User: How does a binder cover a site where greasy side chains lie among charged residues and backbone groups that need hydrogen-bond partners? My target is a BRO-N domain-containing protein from Phocaeicola, and the design is a 93-residue minibinder.

Target: MTNIFLHTTSIIPLFQKICRIKEPLFCAKDVATALGYSDTADAIQRHCKSGKKVFCPHGNGMDGTNMVYIPEKDVYRLIMRSNLPNAEQFQDWVCDEVLPSIRKHGGYLTPDKIEEVLSNPDTIIRLAMQLKNEP

Starting binder: DEITEEDLKLTEQIYNKYLRGYIRKGRKLAKESKYAEDAEEFLAEIEKIAREARREAKGVPKDEKAIILLEKFQELAEAYQKFMRKVRRKRRQ

Backbone model:
């Protein structure tokens, strides 16, 4: 009774938890859906390079669904290749602020981190030590 | 999230449920001459995977055991899907 119902209704969270232990992986369909792709399978095929097919069990039989899980770099590939408004906001931020800051200053600080650095001299010292020790 | 004893128990239950179901399906089809060769090959593969799972999981911490059983579960599922593609192909003939 209880174990069978838990098996059929709670399996997806367990497999997501266990699958992520070795490396952060994302359900490619969920990511593509959140980014507004109308044909998620096509988007995954065209833009993702490192997907792993994972059999995710469900139901009462021997059934399940093969789901594609992707590493973080493929998530960025989906975002950067998208014409969707949510993706364009991310693209603009990366291209207008993050990458130019890295090019000009060797790093990127969010506004909250900037306030923390300016209000804490030890933070500035730690950051300087990190930059000094880069190869 | 850290893997709990409950997570390991559930993983073991899923692994054992599918292993038993795959064995039952393989044995059922092995009785039909049309599928017998493919079914025996499938059953041998399932037995090999189960032996490896027991060997690799012996004496390891629960988080490693859960990972091993999940990986072996994926191998069982792949073997079953390959076998069933052969069965479906022969049914069309």
């Amino acid at each position: 009774m209880t174990n069978i119902f838990l098996h059929t209704t709670s399996i997806i969270p367990l497999f997501q938890k266990i699958c992520r232990i070795k490396e952060p992986l994302f359900c490619a369909k969920d990511v593509a859906t959140a980014l507004g792709y109308s044909d998620t399978a096509d988007a995954i095929q065209r833009h993702c390079k490192s997907g792993k097919k994972v059999f995710c069990p469900h139901g009462n039989g021997m059934d399940g669904t093969n789901m594609v899980y992707i590493p973080e770099k493929d998530v960025y590939r989906l975002i950067m290749r998208s014409n969707l408004p949510n993706a364009e906001q991310f693209q603009d931020w990366v291209c207008d602020e993050v990458l130019p800051s890295i090019r000009k200053h060797g790093g990127y600080l969010t506004p909250d981190k900037i306030e923390e650095v300016l209000s804490n001299p030890d933070t500035i010292i730690r950051l300087a030590m990190q930059l000094k020790n880069e190869p | 999230d850290e893997i709990t004893e409950e997570d390991l128990k559930l993983t073991e239950q899923i692994y054992n449920k599918y292993l038993r179901g795959y064995i039952r399906k393989g044995r059922k089809l092995a009785k039909e001459s049309k599928y017998a060769e493919d079914a025996e090959e499938f059953l041998a593969e399932i037995e090999k995977i189960a032996r490896e799972a027991r060997r690799e999981a012996k004496g390891v911490p629960k988080d490693e055991k859960a990972i091993i059983l999940l990986e072996k579960f994926q191998e069982l599922a792949e073997a079953y899907q390959k076998f069933m593609r052969k069965v479906r192909r022969k049914r069309r003939q």

Advisor: It has to bury the nonpolar surface while making up for the water that polar groups lose. Here that means fitting its first and third helices against a helical patch, strands and a loop on the target. All structures and changes in binding discussed here are computed predictions, unconfirmed by measurement. Each step mutates the template, meaning the best binder so far.

User: What happens with aspartate 7 to glutamate, tyrosine 18 to methionine, alanine 66 to serine and leucine 70 to glutamine?

Advisor: Asp7 touches target Leu14 and forms a salt bridge with target Lys17. Tyr18 lies against target Phe55, Pro57 and Met62 and hydrogen-bonds to the backbone of target Asp63. Ala66 grazes target Ile18, while Leu70 covers target Phe15, Ile18 and Cys19.

Together the mutations are predicted to impair binding severely, leaving no reliable bound arrangement. Losing a ring and making a hydrophobic contact polar are plausible causes, though neither is isolated.

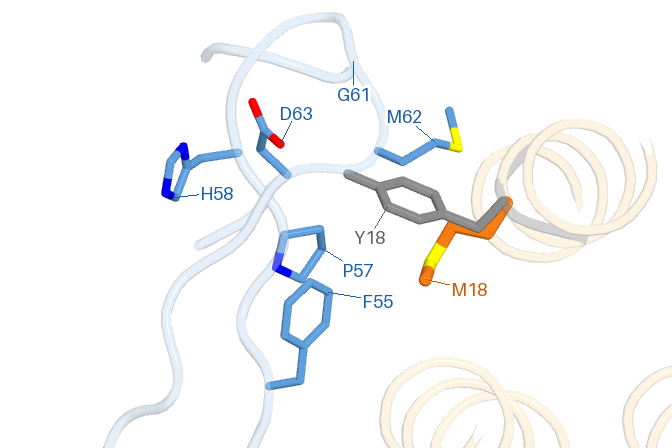
Tyrosine 18 to methionine, overlaid on the template's pose near target Phe55, Pro57 and Met62, with the old side chain gray, the new orange and the target blue. Here and below, any dashes link polar atoms that lie close in one sampled model; the text follows the consensus of the predictions, so the two can differ.

User: And lysine 25 to leucine?

Advisor: Lys25 has no lasting contact with the target. Predicted binding stays about the same, so the template is kept. Leu25 reaches target Met62, but contacts elsewhere come and go, perhaps cancelling any benefit.

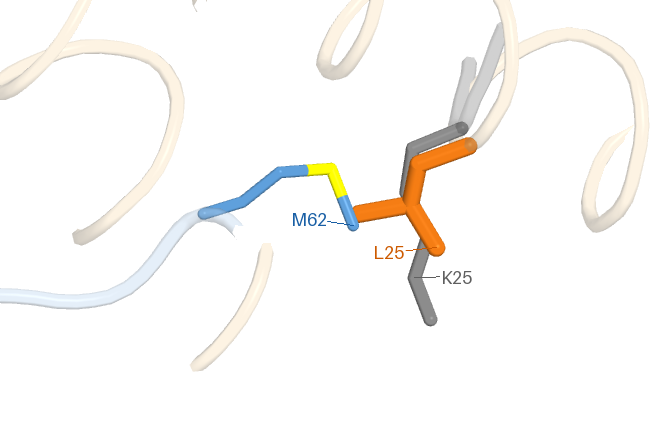
Lysine 25 to leucine beside target Met62.

User: What about glutamine 74 to serine?

Advisor: Gln74 rests on target Val54 and Phe55 and hydrogen-bonds to the latter's backbone. This mutation alone is predicted to destabilize the complex greatly, and the binder cannot be placed with confidence. Serine is polar too, but probably too short to reach the strand.

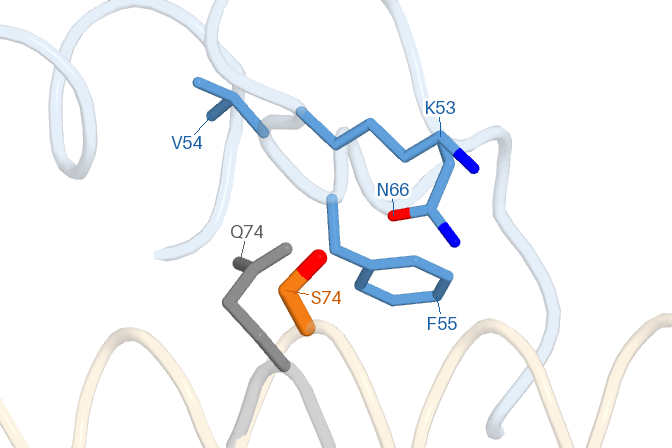
Glutamine 74 to serine near target Val54, Phe55 and Asn66.

User: How about tyrosine 18 to leucine with tyrosine 22 to arginine?

Advisor: Both tyrosines touch target Met62, and Tyr18 also meets target Phe55, Pro57 and the Asp63 backbone. The pair is predicted to impair binding sharply, and no dependable pose emerges. This surface may need flat rings against it, although the two effects cannot be separated.

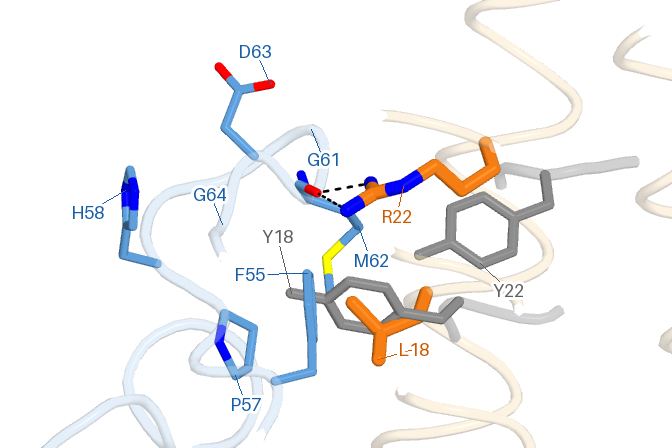
Tyrosine 18 to leucine and tyrosine 22 to arginine near target Phe55, Pro57 and Met62.

User: What does glutamate 78 to aspartate do?

Advisor: Glu78 has no steady partner on the target. Shortening it is predicted to improve binding, and this variant becomes the template. Asp78 forms a salt bridge with target Lys53 and a hydrogen bond with target Asn66, suggesting that the shorter chain positions the same charge better.

Binder Gln74 and Gln81 also bond to that asparagine, and binder Asp63 pairs with target Arg20, while binder Glu2, Ile3 and Ile14 lose contacts.

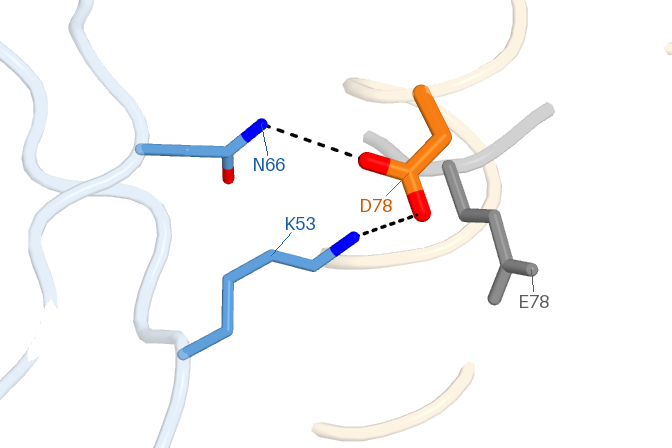
Glutamate 78 to aspartate beside target Lys53 and Asn66.

User: And lysine 17 to leucine with glutamine 74 to arginine?

Advisor: In this template, binder Lys17 leans on target Met62, and Gln74 bonds to target Asn66 and the Phe55 backbone. The step is predicted to destabilize the complex markedly. Leu17 finds target Leu6 and Gly61, but Arg74 only brushes the strands, and binder Asp78 loses its salt bridge. Arginine probably cannot replace the amide's hydrogen bonds and may repel target Lys53, though Leu17 could contribute too.

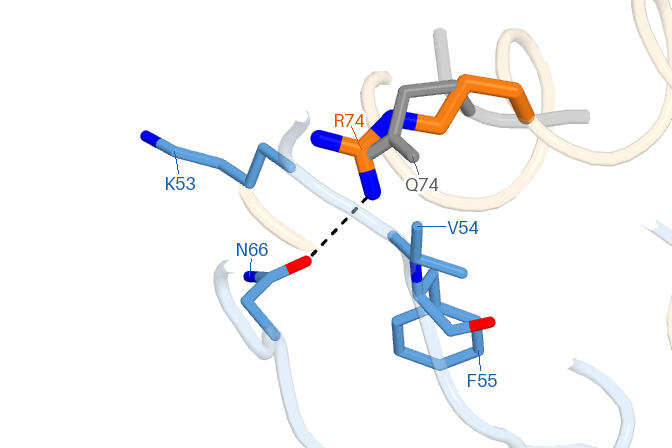
Glutamine 74 to arginine near target Lys53, Phe55 and Asn66.

User: What about lysine 17 to valine alone?

Advisor: This replaces the binder lysine lying against target Met62. Little changes in predicted binding, and the template stands. Val17 skims target Met1 and Gly61, while binder Tyr18 gains contacts with target Gly59 and Gly61. The lysine seems dispensable.

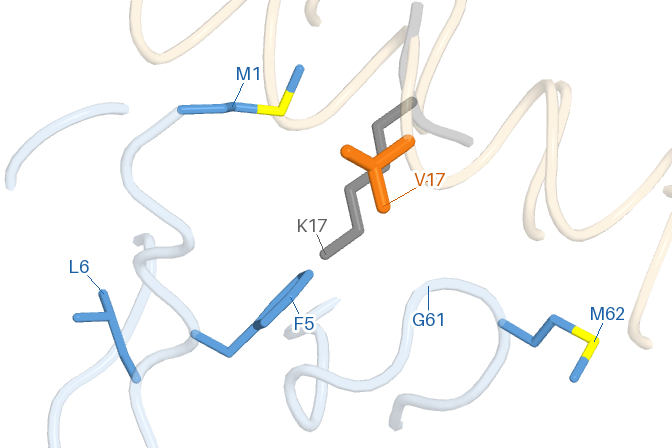
Lysine 17 to valine near target Met1, Gly61 and Met62.

User: What follows from aspartate 1 to serine with isoleucine 67 to leucine?

Advisor: Asp1 only grazes target Lys17 and Arg20, as Ile67 does target Ile18. These mutations are predicted to stabilize the complex, and both enter the template. Ser1 remains peripheral, whereas Leu67 settles against target Ile18. Moving the side chain's branch outward may improve the hydrophobic fit, but neither mutation is tested alone.

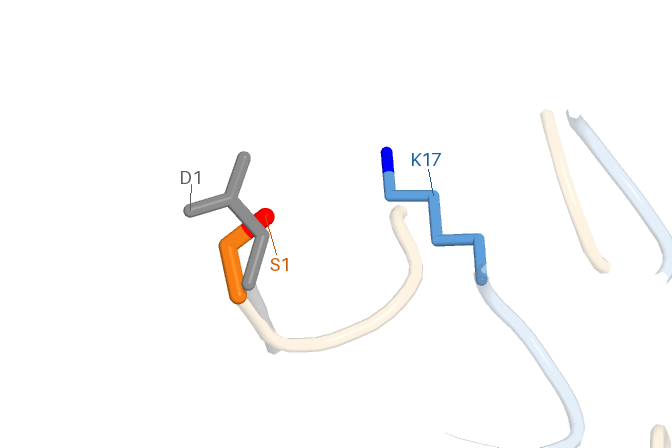
Aspartate 1 to serine near target Lys17.

User: And tyrosine 22 to phenylalanine with phenylalanine 73 to tyrosine?

Advisor: Tyr22 contacts target Met62, and Phe73 contacts target Phe55 and Pro57. The complex is predicted to be about as stable as before, so neither is kept. Phe22 retains its partner, while Tyr73 touches target Ile11 and Phe55 and bonds to the latter's backbone. Binder Tyr18 loses its backbone hydrogen bond and Gln74 some packing, possibly offsetting the gain.

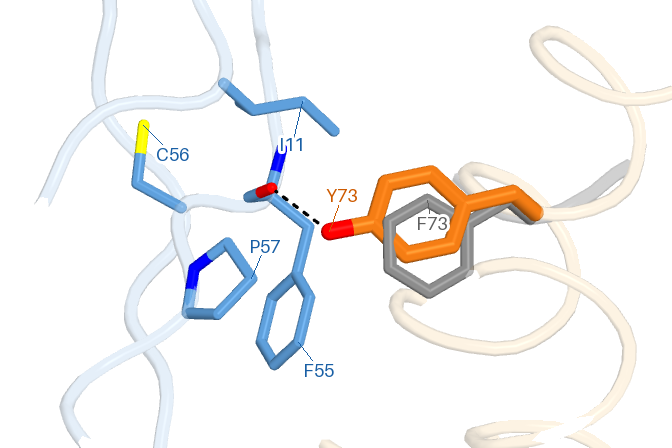
Phenylalanine 73 to tyrosine among target Ile11, Phe55 and Pro57.

User: What of glutamine 13 to glutamate?

Advisor: Gln13 makes no persistent target contact. Predicted binding is essentially unchanged, and the template stays. Glu13 finds no partner either, so its charge probably sits too far away to matter.

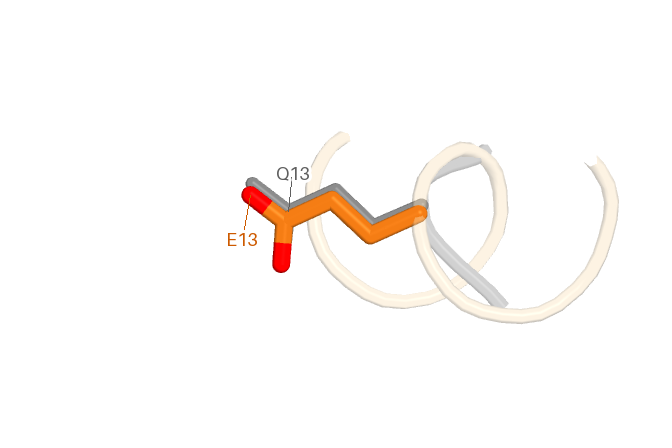
Glutamine 13 to glutamate, with no target residue close enough to draw.

User: And lysine 17 to asparagine?

Advisor: Binder Lys17 now just brushes target Leu6, Asn60 and Gly61. The mutation is predicted to leave binding much as it is, and is not adopted. Asn17 stays at the fringe of the same loop, and the new contacts of binder Tyr18 with target Gly59 and Gly61 bring no evident benefit.

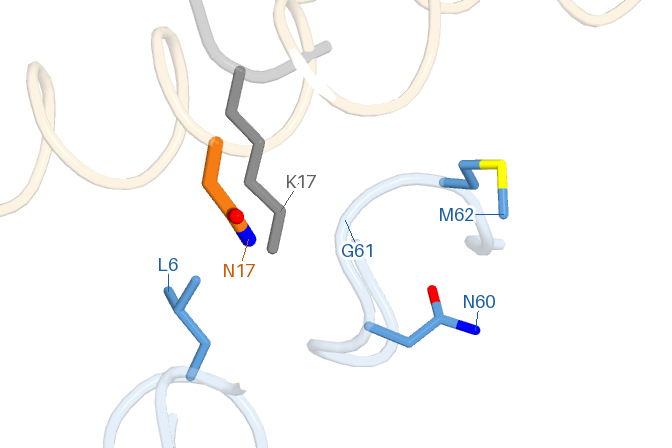
Lysine 17 to asparagine near target Leu6, Asn60 and Gly61.

User: Suppose a step combines serine 1 to histidine, glutamate 2 to lysine, aspartate 63 to alanine and leucine 70 to arginine?

Advisor: Ser1 and Glu2 lightly touch target Lys17, binder Asp63 pairs with target Arg20, and Leu70 covers target Phe15 and Ile18. The combination is predicted to impair binding drastically, with no credible docked structure. It puts charge on a greasy patch, removes a salt bridge and makes the binder more positive near basic target residues, any of which could be responsible.

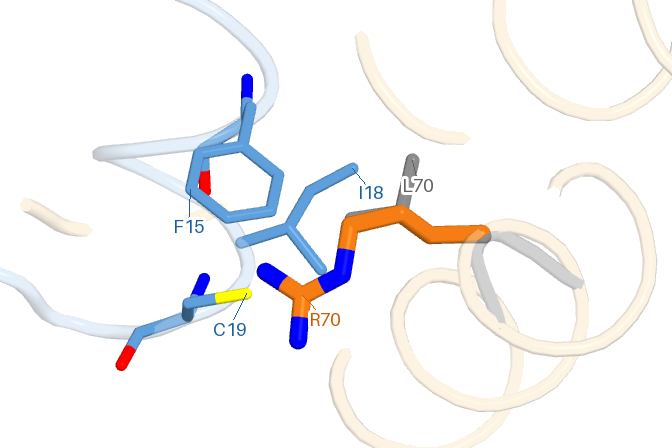
Leucine 70 to arginine, overlaid on the template's pose near target Phe15, Ile18 and Cys19.

User: What about serine 1 to glutamine?

Advisor: Ser1 hardly reaches target Lys17 and Lys22. No appreciable change in binding is predicted, so serine stays. Gln1 merely skims target Lys17, as suits a chain end that probably contributes little.

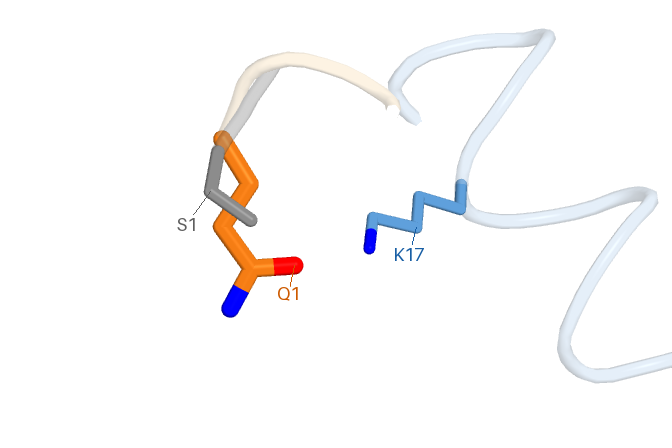
Serine 1 to glutamine near target Lys17.

User: And tyrosine 22 to phenylalanine, aspartate 63 to glutamate, leucine 67 to lysine and glutamine 81 to aspartate?

Advisor: The old residues meet target Met62, Arg20, Ile18 and Asn66, respectively. This set is predicted to destabilize the complex. Glu63 preserves the salt bridge, but Phe22 loses steady contact, Lys67 and Asp81 scarcely reach their partners, and binder Phe73 leaves target Pro57. Weaker packing and the lost hydrogen bond at position 81 may share the blame.

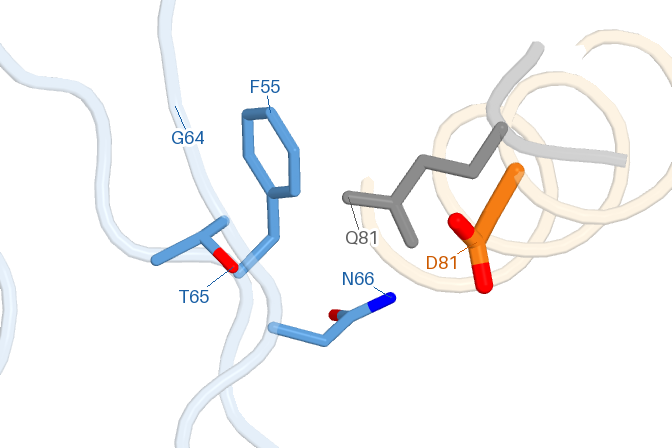
Glutamine 81 to aspartate near target Phe55, Thr65 and Asn66.

User: How does phenylalanine 73 to tyrosine fare with alanine 77 to glycine?

Advisor: Both old residues lie against target Phe55, and Phe73 also touches target Pro57. Predicted binding holds roughly level, leaving the template in place. Tyr73 again reaches target Ile11 and the Phe55 backbone, while Gly77 makes only glancing contact. Hydrogen bonds appear elsewhere, but binder Tyr18 loses its hold on target Phe55 and Asp63, which suggests an even trade.

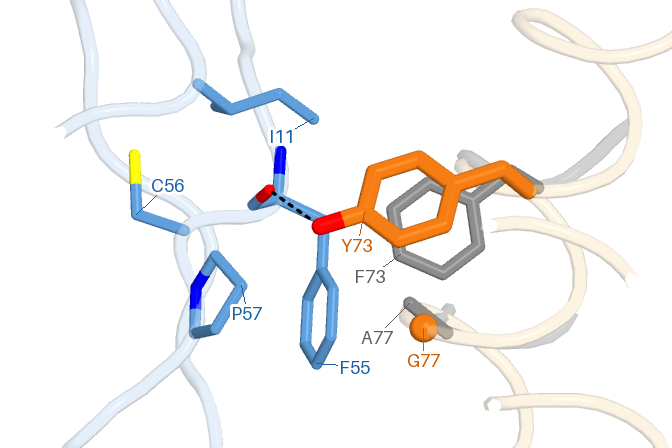
Phenylalanine 73 to tyrosine and alanine 77 to glycine near target Ile11, Phe55 and Pro57.

User: What does tyrosine 22 to leucine do?

Advisor: Tyr22 rests on target Met62. Replacing it is predicted to impair binding. Leu22 still touches the methionine, but binder Tyr18 gives up target Pro57 and shifts its hydrogen bond from the backbone of target Asp63 to that of Met62. A ring at position 22 may help seat its neighbor.

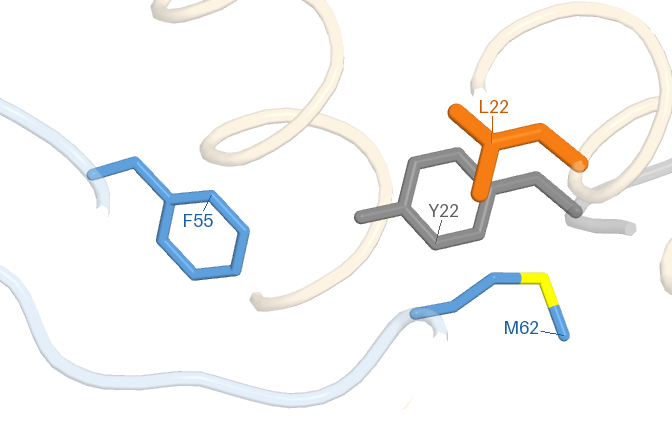
Tyrosine 22 to leucine beside target Phe55 and Met62.

User: And glutamate 2 to leucine with lysine 17 to arginine?

Advisor: Glu2 grazes target Lys17, while the binder's own Lys17 grazes target Leu6, Asn60 and Gly61. The predicted stability of the complex hardly moves, and neither mutation is kept. Leu2 lies against target Arg20, and Arg17 bonds to the backbone of target Gly59, Asn60 and Gly61. These added contacts do not explain the flat result.

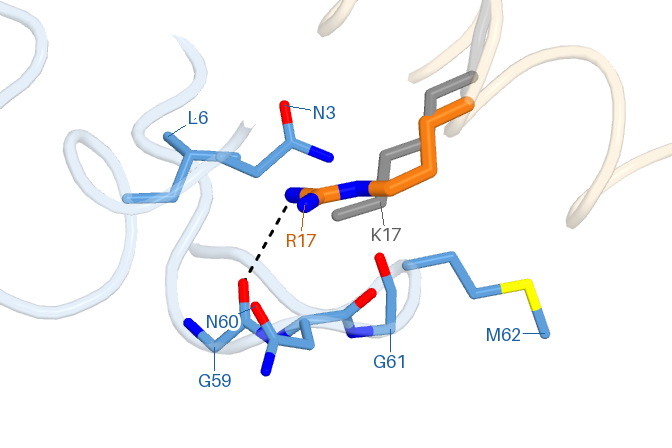
Lysine 17 to arginine near target Gly59, Asn60 and Gly61.

User: What about glutamine 13 to glutamate, lysine 17 to glycine, tyrosine 22 to phenylalanine and alanine 77 to glycine?

Advisor: Binder Gln13 has no steady partner and Lys17 skims the target loop, while Tyr22 touches target Met62 and Ala77 target Phe55. The combination is predicted to improve binding, and all four join the template.

Glu13 stays free and the glycines make scant contact, but Phe22 spans target Phe55 and Met62. Binder Tyr80 now reaches target Phe55, and binder Phe73 target Ile11. Trimming side chains may let the rings close in, though no single mutation can take the credit.

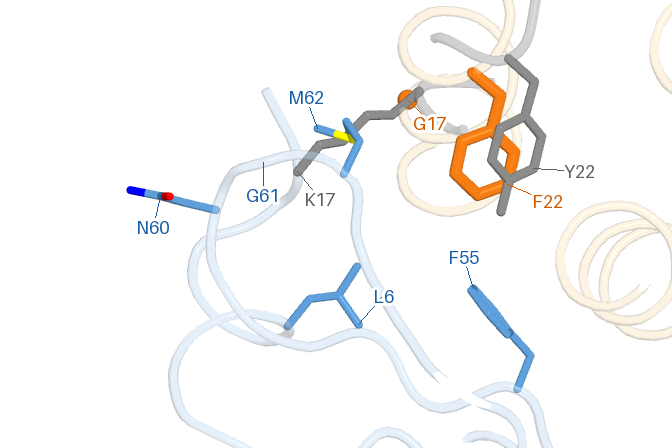
Lysine 17 to glycine and tyrosine 22 to phenylalanine near target Phe55, Gly61 and Met62.

User: And glycine 21 to tyrosine with glycine 77 to valine?

Advisor: Gly21 just meets target Met62, and Gly77 target Phe55. Enlarging both is predicted to destabilize the complex severely, and no trustworthy pose remains. Either side chain could crowd a place where the helices need to approach the target closely.

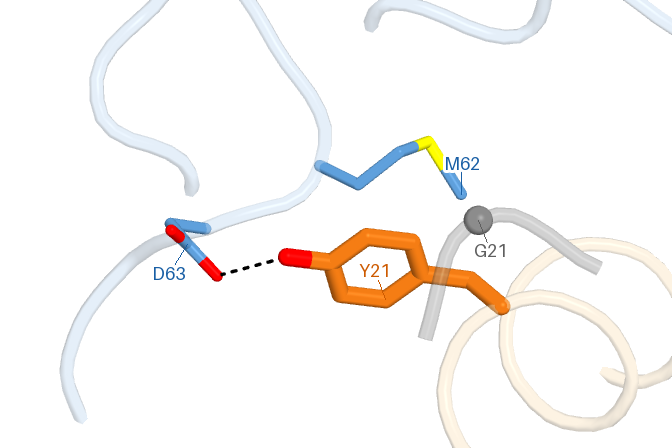
Glycine 21 to tyrosine near target Met62 and Asp63.

User: Which design comes out best overall?

Advisor: The template carrying Ser1, Glu13, Gly17, Phe22, Leu67, Gly77 and Asp78. It is predicted to bind far better than the starting design, with a confidently modelled interface.

Final binder: SEITEEDLKLTEEIYNGYLRGFIRKGRKLAKESKYAEDAEEFLAEIEKIAREARREAKGVPKDEKALILLEKFQELGDAYQKFMRKVRRKRRQ

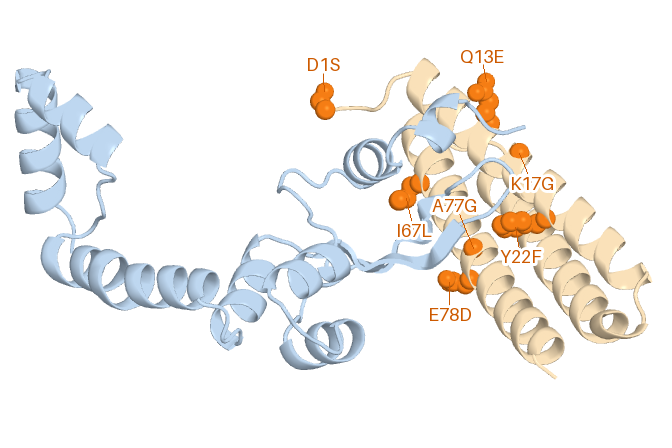
The whole final complex, with the target pale blue, the binder pale orange and side chains that differ from the start as orange spheres.

User: What does this target want from a binder?

Advisor: The predictions favor aromatic rings at binder positions 18, 22, 73 and 80, gathered around target Phe55 and nearby Pro57 and Met62, with small residues at 21 and 77. Along the strands, they favor polar groups of the proper reach: Gln74 for the backbone of target Phe55, Asp78 for target Lys53, and both, with Gln81, for target Asn66. On the helical patch, they favor leucines at 67 and 70 against target Ile18, flanked by binder Asp7 and Asp63 pairing with target Lys17 and Arg20.

Single mutations support the preferences at 22, 74 and 78, while the rest are inferred from contacts and combined mutations. Binder positions 1, 13, 17 and 25 appear tolerant, and extra contacts there need not help. The predictions argue against a short or positively charged residue at 74, losing the rings at 18 and 22, polar or charged residues at 67 and 70, and adding bulk at 21 and 77 together.